Engineer: The target is a transporter associated domain-containing protein from Eubacteriales, possibly a single domain of it: EEDSIIKCEDNSYIVDGKVLIEDISEFLYIDIEDEHIDTIGGWAYAQLDSYPKVNDKFTYKNYEFTILKCNRKRINKLLIKNLSDK

The starting design is a 92-residue minibinder: GAKILLNRLKNIRNKLKAGEDAKTVGRQLADLFKDIKAFRKEKGMPEASELVDDIAYTFGHFEMAAGKDEESARSLSEIIIIYLDVAINQAQ

Structure prediction before any mutation:
Amino acid sequence: EEDSIIKCEDNSYIVDGKVLIEDISEFLYIDIEDEHIDTIGGWAYAQLDSYPKVNDKFTYKNYEFTILKCNRKRINKLLIKNLSDK
Amino acid sequence: GAKILLNRLKNIRNKLKAGEDAKTVGRQLADLFKDIKAFRKEKGMPEASELVDDIAYTFGHFEMAAGKDEESARSLSEIIIIYLDVAINQAQ
């Protein structure tokens, strides 16, 4: 019984990779769009230069994305941290 | 009881923050999850949460990095602490 988006302390969120880009964009007020990719996990996969690994990180706008759980085909879980003050 | 299990979670979190041996903390965490599973079964609650599985998954990566890649080990321990804080918050 787990929520798809879990708010953590320090303005970070644990987000299931199946969450739609539209939903996470609206939830966090971030502007993510892609013509061909619907999920945040798929989008994050596309941001990496190679196969995803646990603890891989990248920055998009004011957020840092950390890969929490993955395999060679998909990213299953992400930590998204607001880099803005606090 | 539930209060004892919660205190054990908090103690394990504190041990990770203090940099205690990954193998030792890992065994303590495995024992705790076993006891949590038994407690939930006794109370008729769902067997295991995805959070428990995620913590175990991440801890495996932490144990592999500890003593070899300390930058990665530190980052992974911080992730485990985040998971533990979620678990503690949900239990209160």
């Amino acid at each position: 019984e787990e929520d798809s988006i879990i708010k953590c302390e320090d303005n970070s969120y644990i987000v299931d990779g199946k969450v739609l880009i539209e939903d996470i964009s609206e939830f966090l007020y971030i502007d993510i769009e892609d013509e061909h990719i619907d999920t945040i996990g798929g989008w994050a996969y596309a941001q990496l230069d190679s196969y995803p690994k646990v603890n891989d990180k990248f920055t998009y706008k004011n957020y840092e994305f950390t890969i929490l759980k993955c395999n060679r085909k998909r990213i299953n879980k992400l930590l998204i941290k607001n880099l803005s003050d606090k | 009881g539930a209060k004892i299990l919660l205190n054990r979670l908090k103690n394990i979190r504190n041990k990770l923050k203090a940099g205690e041996d990954a193998k030792t903390v890992g065994r303590q965490l495995a024992d705790l999850f076993k006891d949590i599973k038994a407690f939930r079964k006794e109370k008729g609650m769902p067997e295991a949460s995805e959070l428990v599985d995620d913590i175990a998954y991440t801890f495996g990566h932490f144990e592999m990095a500890a003593g070899k890649d300390e930058e990665s080990a530190r980052s992974l321990s911080e992730i485990i602490i985040i998971y533990l804080d979620v678990a503690i918050n949900q239990a209160q």

How does it sit?

Analyst: The structures and binding outcomes here are all computed, not measured. Two binder helices lie against the target's strands and neighbouring loops. On helix 3, Glu50 and Asp54 pair with target lysines, while Tyr57 and His61 rest on target Val54. On helix 4, Ser75 makes hydrogen bonds, and Ile79, Ile82, Tyr83 and Val86 cover a nonpolar patch including target Ile6, Cys8, Ile14 and Leu68.

Engineer: In the binder, Tyr57 touches target Val54 and Lys69 and hydrogen-bonds to the target's Cys70 backbone; Ile79 meets target Leu68. Is Tyr57 to Phe with Ile79 to Thr favourable for binding?

Analyst: Strongly unfavourable, by prediction. No reliable pose emerges. Losing the hydroxyl, the nonpolar contact or both could be responsible.

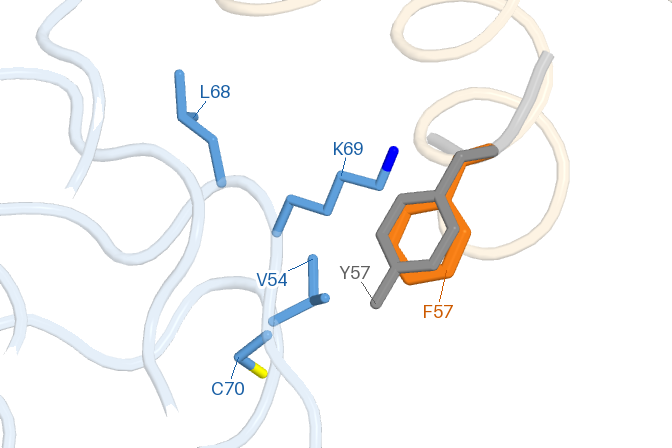
Tyr57 to Phe near target Val54, Lys69 and Cys70, with the old side chain gray, the new orange and target residues blue. Each close-up shows one of several predicted models, with close polar atoms joined by dashes; the text goes by what most predictions agree on, which may be fewer bonds.

Engineer: Leu76 rests on target Asn55. Does Leu76 to Gln with Tyr57 to Leu improve affinity?

Analyst: No, predicted affinity drops sharply, and the placement is uncertain. Leucine cannot supply tyrosine's hydrogen bond, which may contribute.

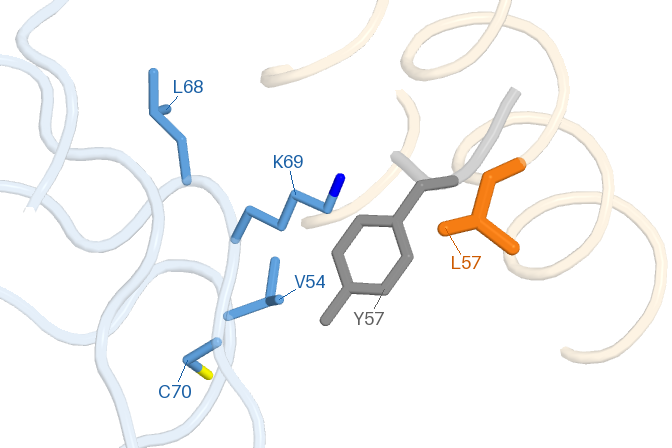
Tyr57 to Leu near target Val54, Lys69 and Cys70.

Engineer: Gln28 and Ser77 have no lasting target contact. With Gln28 to Glu and Ser77 to Leu, does the variant bind less or more avidly?

Analyst: More avidly, as modelled, so it becomes the incumbent, the design later mutations build on. Neither new residue engages the target. Binder Glu50 loses its proximity to the like-charged target Glu2, but the contacts offer no clear explanation.

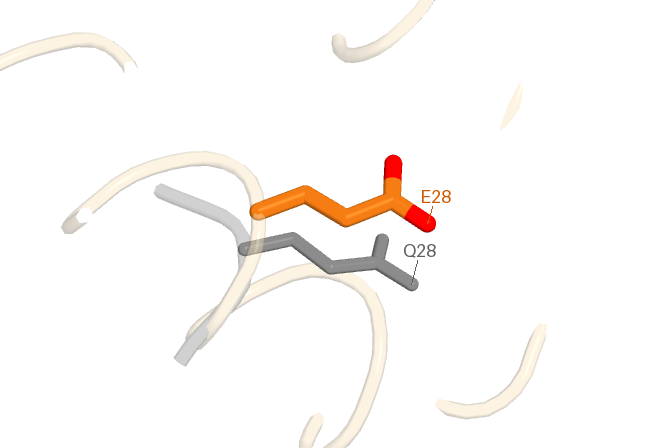
Gln28 to Glu, with no target residue near enough to draw.

Engineer: His61 touches target Val54, and Ser75 hydrogen-bonds to target Asn55 and Lys57. Would His61 to Ile with Ser75 to Asn strengthen the grip?

Analyst: No, the predicted grip weakens greatly. Ile61 keeps its contact, but Asn75 loses both bonds and Leu76 leaves target Asn55. Asparagine may be too large there.

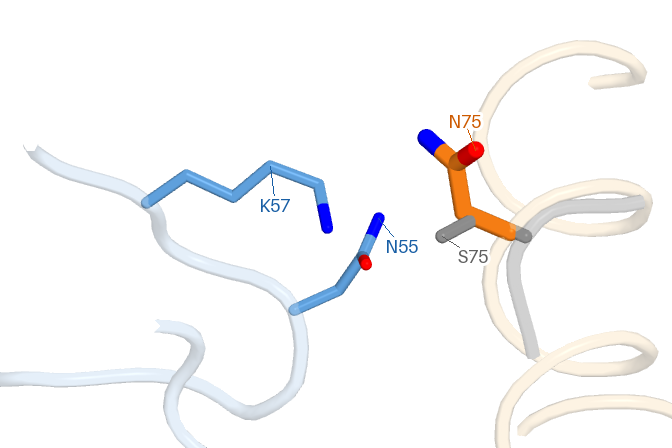
Ser75 to Asn near target Asn55 and Lys57.

Engineer: Glu50 forms a salt bridge with target Lys77, close to target Asp16. Is Glu50 to Ile favourable, together with Leu76 to Thr beside target Asn55?

Analyst: It is computed to be very unfavourable. Ile50 touches the lysine without pairing charges, and Thr76 only grazes its neighbour. Ser75 and Ile82 also lose contacts. These losses probably outweigh any relief from repulsion.

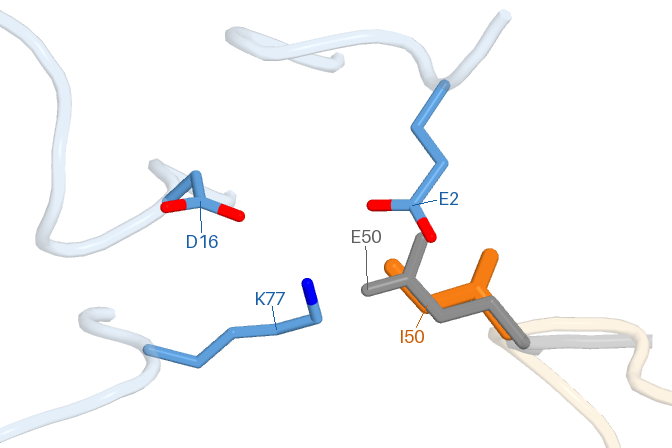
Glu50 to Ile near target Glu2, Asp16 and Lys77.

Engineer: Tyr83 lies against target Ile14. Does Tyr83 to Asn, with Glu50 to Pro at that salt bridge, improve affinity?

Analyst: No, expected affinity falls steeply. Pro50 has no stable contact, and Asn83 merely brushes target Ile14 and Leu68. Lost charge pairing and nonpolar coverage are both plausible causes.

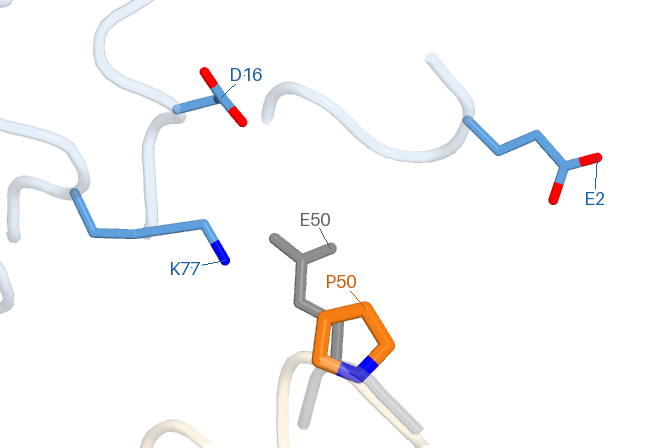
Glu50 to Pro near target Glu2, Asp16 and Lys77.

Engineer: Val86 sits on target Ile6. With Val86 to Phe and Tyr57 to Glu, is binding less or more avid?

Analyst: Far less avid, by prediction, with no dependable pose. Replacing an interface ring with a charge may hurt, as may the bulk at 86.

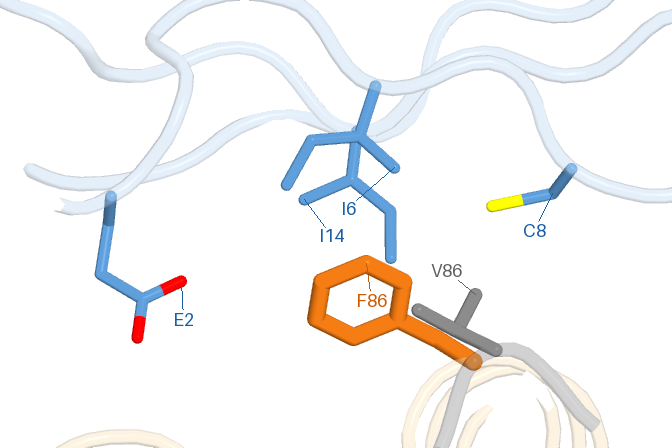
Val86 to Phe near target Ile6, Cys8 and Ile14.

Engineer: Would Glu50 to Asn with Tyr57 to Phe, beside target Lys77 and Cys70 respectively, strengthen the grip?

Analyst: No, the modelled grip is much weaker. Asn50 trades its salt bridge for a hydrogen bond to target Glu2, and Phe57 retains only target Val54. Ile82 gains target Leu79, apparently too little compensation.

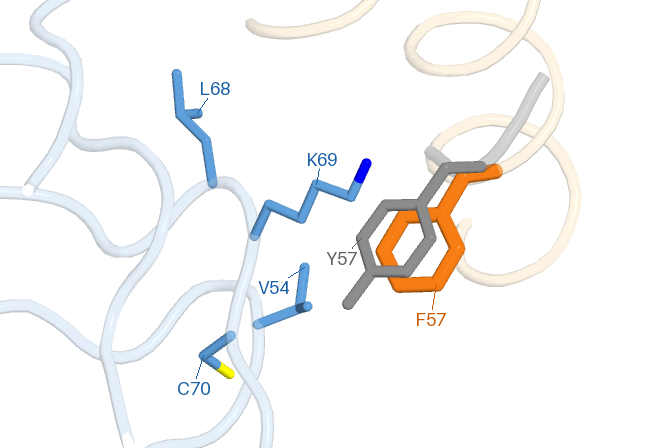
Tyr57 to Phe near target Val54, Lys69 and Cys70.

Engineer: Gln90 grazes target Ile6, which Val86 covers. Are Glu50 to Tyr, Val86 to Met and Gln90 to Tyr favourable together?

Analyst: Highly unfavourable, as predicted. Met86 adds target Ile14 and Tyr90 stays peripheral, while Tyr50 finds no lasting partner. The missing salt bridge is again a suspect.

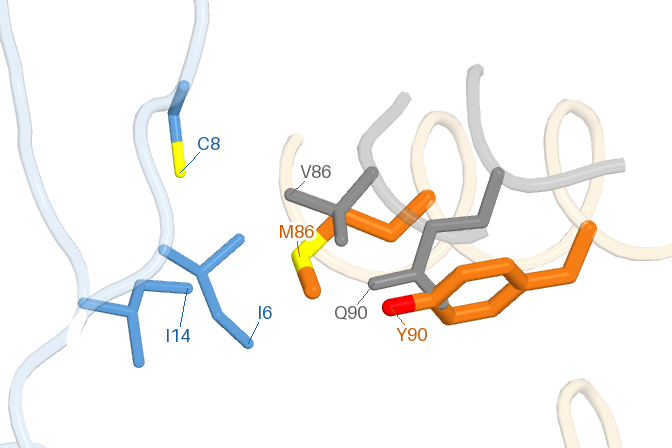
Val86 to Met and Gln90 to Tyr near target Ile6, Cys8 and Ile14.

Engineer: Asp85 lies near target Glu9, and Ile36 has no regular target contact. Does Asp85 to Asn with Ile36 to Val improve affinity?

Analyst: Yes, predicted affinity improves, making this the incumbent. Asn85 touches and hydrogen-bonds to target Glu9, probably turning repulsion into attraction. Val36 stays off the interface, though it could contribute indirectly.

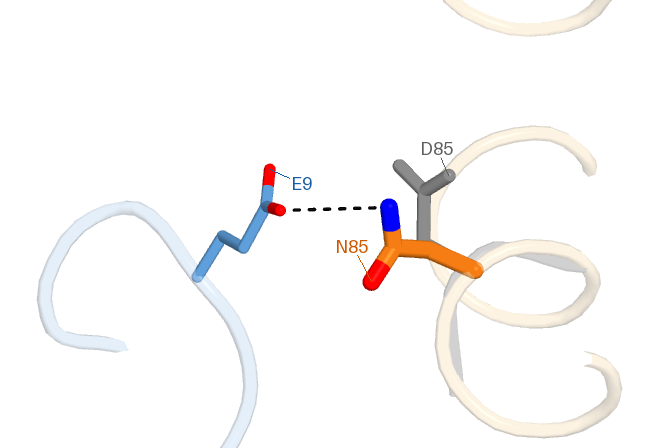
Asp85 to Asn near target Glu9.

Engineer: Ser72 skims target Asn55, and Gln90 now has no stable contact. Does Ser72 to Ala with Gln90 to Arg bind less or more avidly?

Analyst: About equally avidly, as computed, so the incumbent stays. Ala72 remains marginal. Arg90 touches target Ile6 and bridges to target Asp3, while binder Arg13 pairs with target Asp10. Such bridges may earn little if exposed to water.

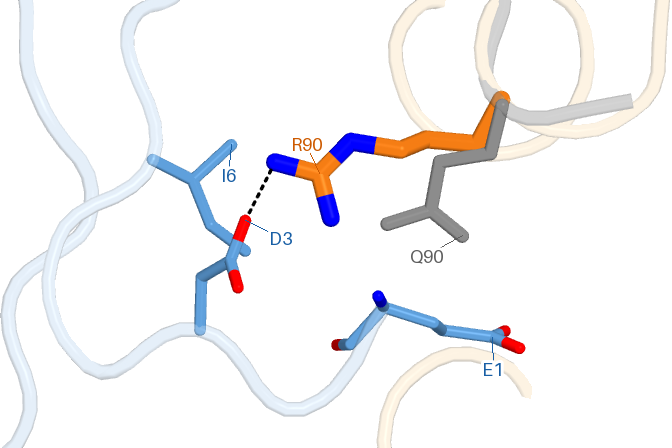
Gln90 to Arg near target Glu1, Asp3 and Ile6.

Engineer: In the incumbent, Arg13 pairs with target Glu9, Gly60 lacks a target partner, and Ser72 skims target Asn55. Would Arg13 to Lys, Gly60 to Asp and Ser72 to Lys strengthen the grip?

Analyst: Yes, predicted binding strengthens, and all three carry forward. Lys13 pairs with target Asp10, while Asp60 stays unengaged. Lys72 lies along target Asn55 and hydrogen-bonds to the target's Val54 backbone. Its reach plausibly helps, though its effect is not isolated.

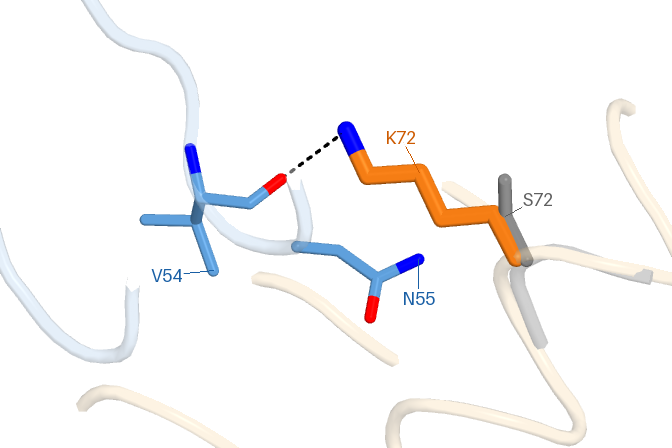
Ser72 to Lys near target Val54 and Asn55.

Engineer: Asp54 bridges target Lys69 and Lys77, Tyr83 covers target Ile14, and Gln90 brushes target Ile6. Are Asp54 to Glu, Tyr83 to Asn and Gln90 to Glu favourable?

Analyst: The prediction is very unfavourable, without a trustworthy pose. The longer acid might fit the lysines poorly, and asparagine offers less nonpolar surface.

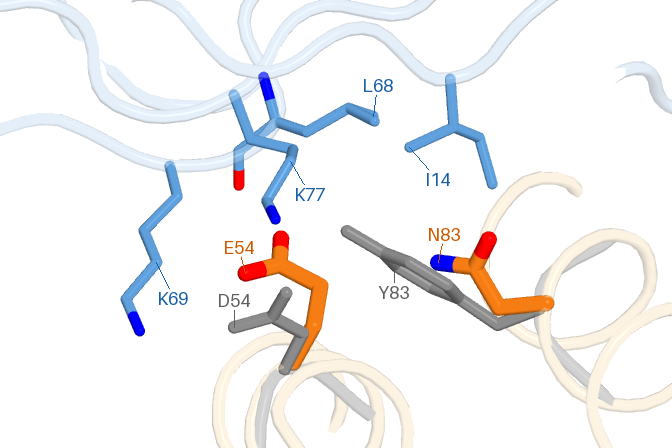
Asp54 to Glu and Tyr83 to Asn, overlaid on the earlier design's pose, near target Ile14, Leu68, Lys69 and Lys77.

Engineer: Tyr57 and Lys72 both bond to the target's backbone. Does Tyr57 to Phe with Lys72 to Thr improve affinity?

Analyst: No, modelled affinity drops. Phe57 still touches target Val54 and Lys69, while Thr72 scarcely reaches target Asn55. Both backbone bonds disappear, which likely explains the decline.

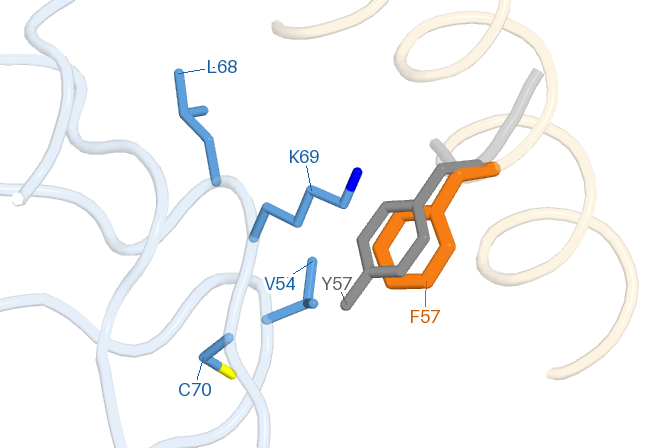
Tyr57 to Phe near target Val54, Lys69 and Cys70.

Engineer: With Lys72 to Leu beside target Val54 and Asn55, and Val86 to Gln on target Ile6, is binding less or more avid?

Analyst: Much less avid, by prediction. Contacts with target Asn55 and Ile6 persist, but the backbone bond at 72 goes, along with Ser75's bonds and Ile82's contact with target Cys8. Gln90 gains a bond to target Glu2, yet helix 4 seems less well seated.

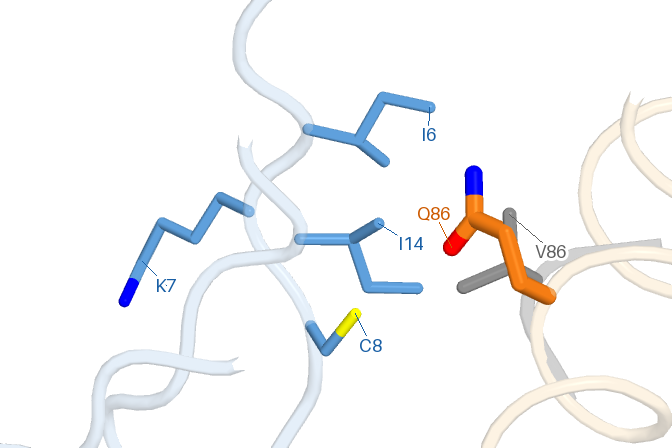
Val86 to Gln near target Ile6, Cys8 and Ile14.

Engineer: Tyr57, Lys72 and Ser75 all hydrogen-bond to the target. Would Tyr57 to Gln, Lys72 to Arg and Ser75 to Glu strengthen the grip?

Analyst: No, the computed grip is far weaker. Arg72 preserves its backbone bond, but Gln57 only grazes target Lys69, and Glu75 bonds to target Asn55 alone. Ile79 and Tyr83 gain contacts as Ile82 and Val86 lose theirs, suggesting a shifted helix on top of the lost tyrosine anchor.

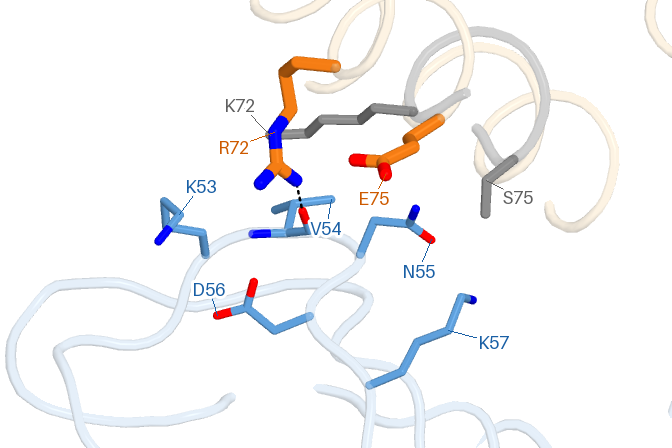
Lys72 to Arg and Ser75 to Glu near target Val54, Asn55 and Lys57.

Engineer: Leu51 lightly touches target Glu2. Is Leu51 to His favourable, with Val86 to Phe over target Ile6?

Analyst: Strongly unfavourable, as modelled. His51 hydrogen-bonds to target Glu2 and Phe86 keeps its contact, while Asn85 loses its packing against target Glu9. The contacts hardly explain so large a drop; the phenyl ring may be too bulky.

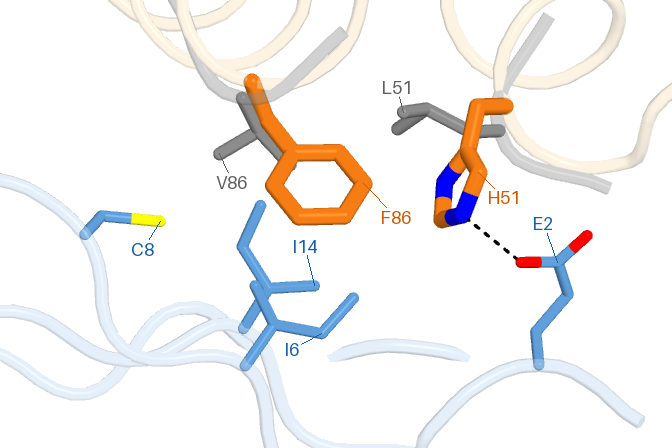
Val86 to Phe and Leu51 to His near target Glu2, Ile6 and Ile14.

Engineer: Leu51 skims target Glu2, Leu76 now just brushes target Val54 and Asn55, and Ile82 meets target Cys8. Do Leu51 to Pro, Leu76 to Met and Ile82 to Val improve affinity?

Analyst: No, predicted affinity drops greatly. Met76 settles against both neighbours and Val82 switches to target Ile14, but Lys72 loses its contacts and Ser75 its bond to target Lys57. Pro51 remains peripheral and may distort helix 3.

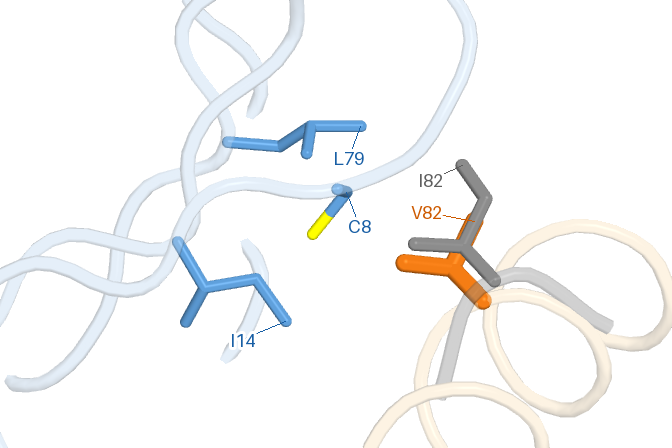
Ile82 to Val near target Cys8, Ile14 and Leu79.

Engineer: Ser49, in a loop, grazes target Glu2, and Asp54 bridges target Lys69 and Lys77. Does Ser49 to Met with Asp54 to Ile bind less or more avidly?

Analyst: Far less avidly, as computed. Both new side chains lie against those same neighbours, but the salt bridges vanish, as does Lys72's backbone bond. Nonpolar contact seems a poor substitute for charge here.

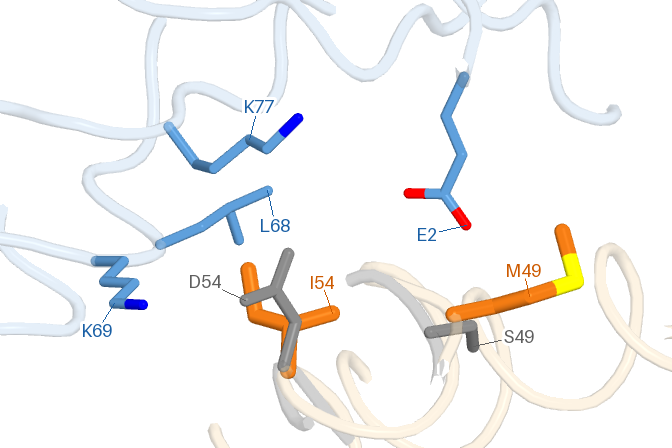
Asp54 to Ile and Ser49 to Met near target Glu2, Lys69 and Lys77.

Engineer: Which design is best overall?

Analyst: The incumbent carrying Arg13 to Lys, Gln28 to Glu, Ile36 to Val, Gly60 to Asp, Ser72 to Lys, Ser77 to Leu and Asp85 to Asn. It is predicted to bind far better than the start, with a confidently modelled interface: GAKILLNRLKNIKNKLKAGEDAKTVGRELADLFKDVKAFRKEKGMPEASELVDDIAYTFDHFEMAAGKDEEKARSLLEIIIIYLNVAINQAQ

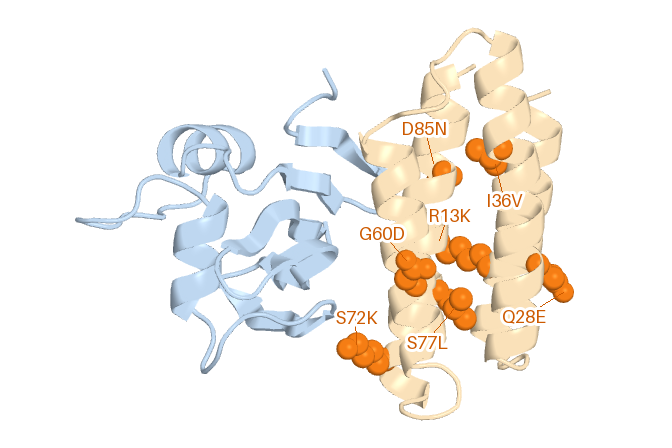
The final complex, with the target pale blue, the binder pale orange and side chains that differ from the start as orange spheres.

Engineer: What does this target want from a binder?

Analyst: Mutations always come in groups here, so individual preferences are inferences. On helix 3, the predictions favour the acids Glu50 and Asp54 facing the target's Lys69 and Lys77 patch. They also favour Tyr57, whose ring covers target Val54 and Lys69 while its hydroxyl reaches the target's Cys70 backbone.

On helix 4, they favour a long hydrogen-bond donor such as Lys72 for the target's Val54 backbone, small polar Ser75 for target Asn55 and Lys57, and neutral Asn85 beside target Glu9. Ile79, Ile82, Tyr83 and Val86 supply nonpolar cover for target Leu68, Cys8, Ile14 and Ile6 respectively. From helix 1, Lys13 complements target Asp10.

The predictions disfavour variants that remove those acids, replace either tyrosine, enlarge Ser75 or Val86, or put proline in helix 3. Added peripheral contacts do not appear to repay the loss of these central ones.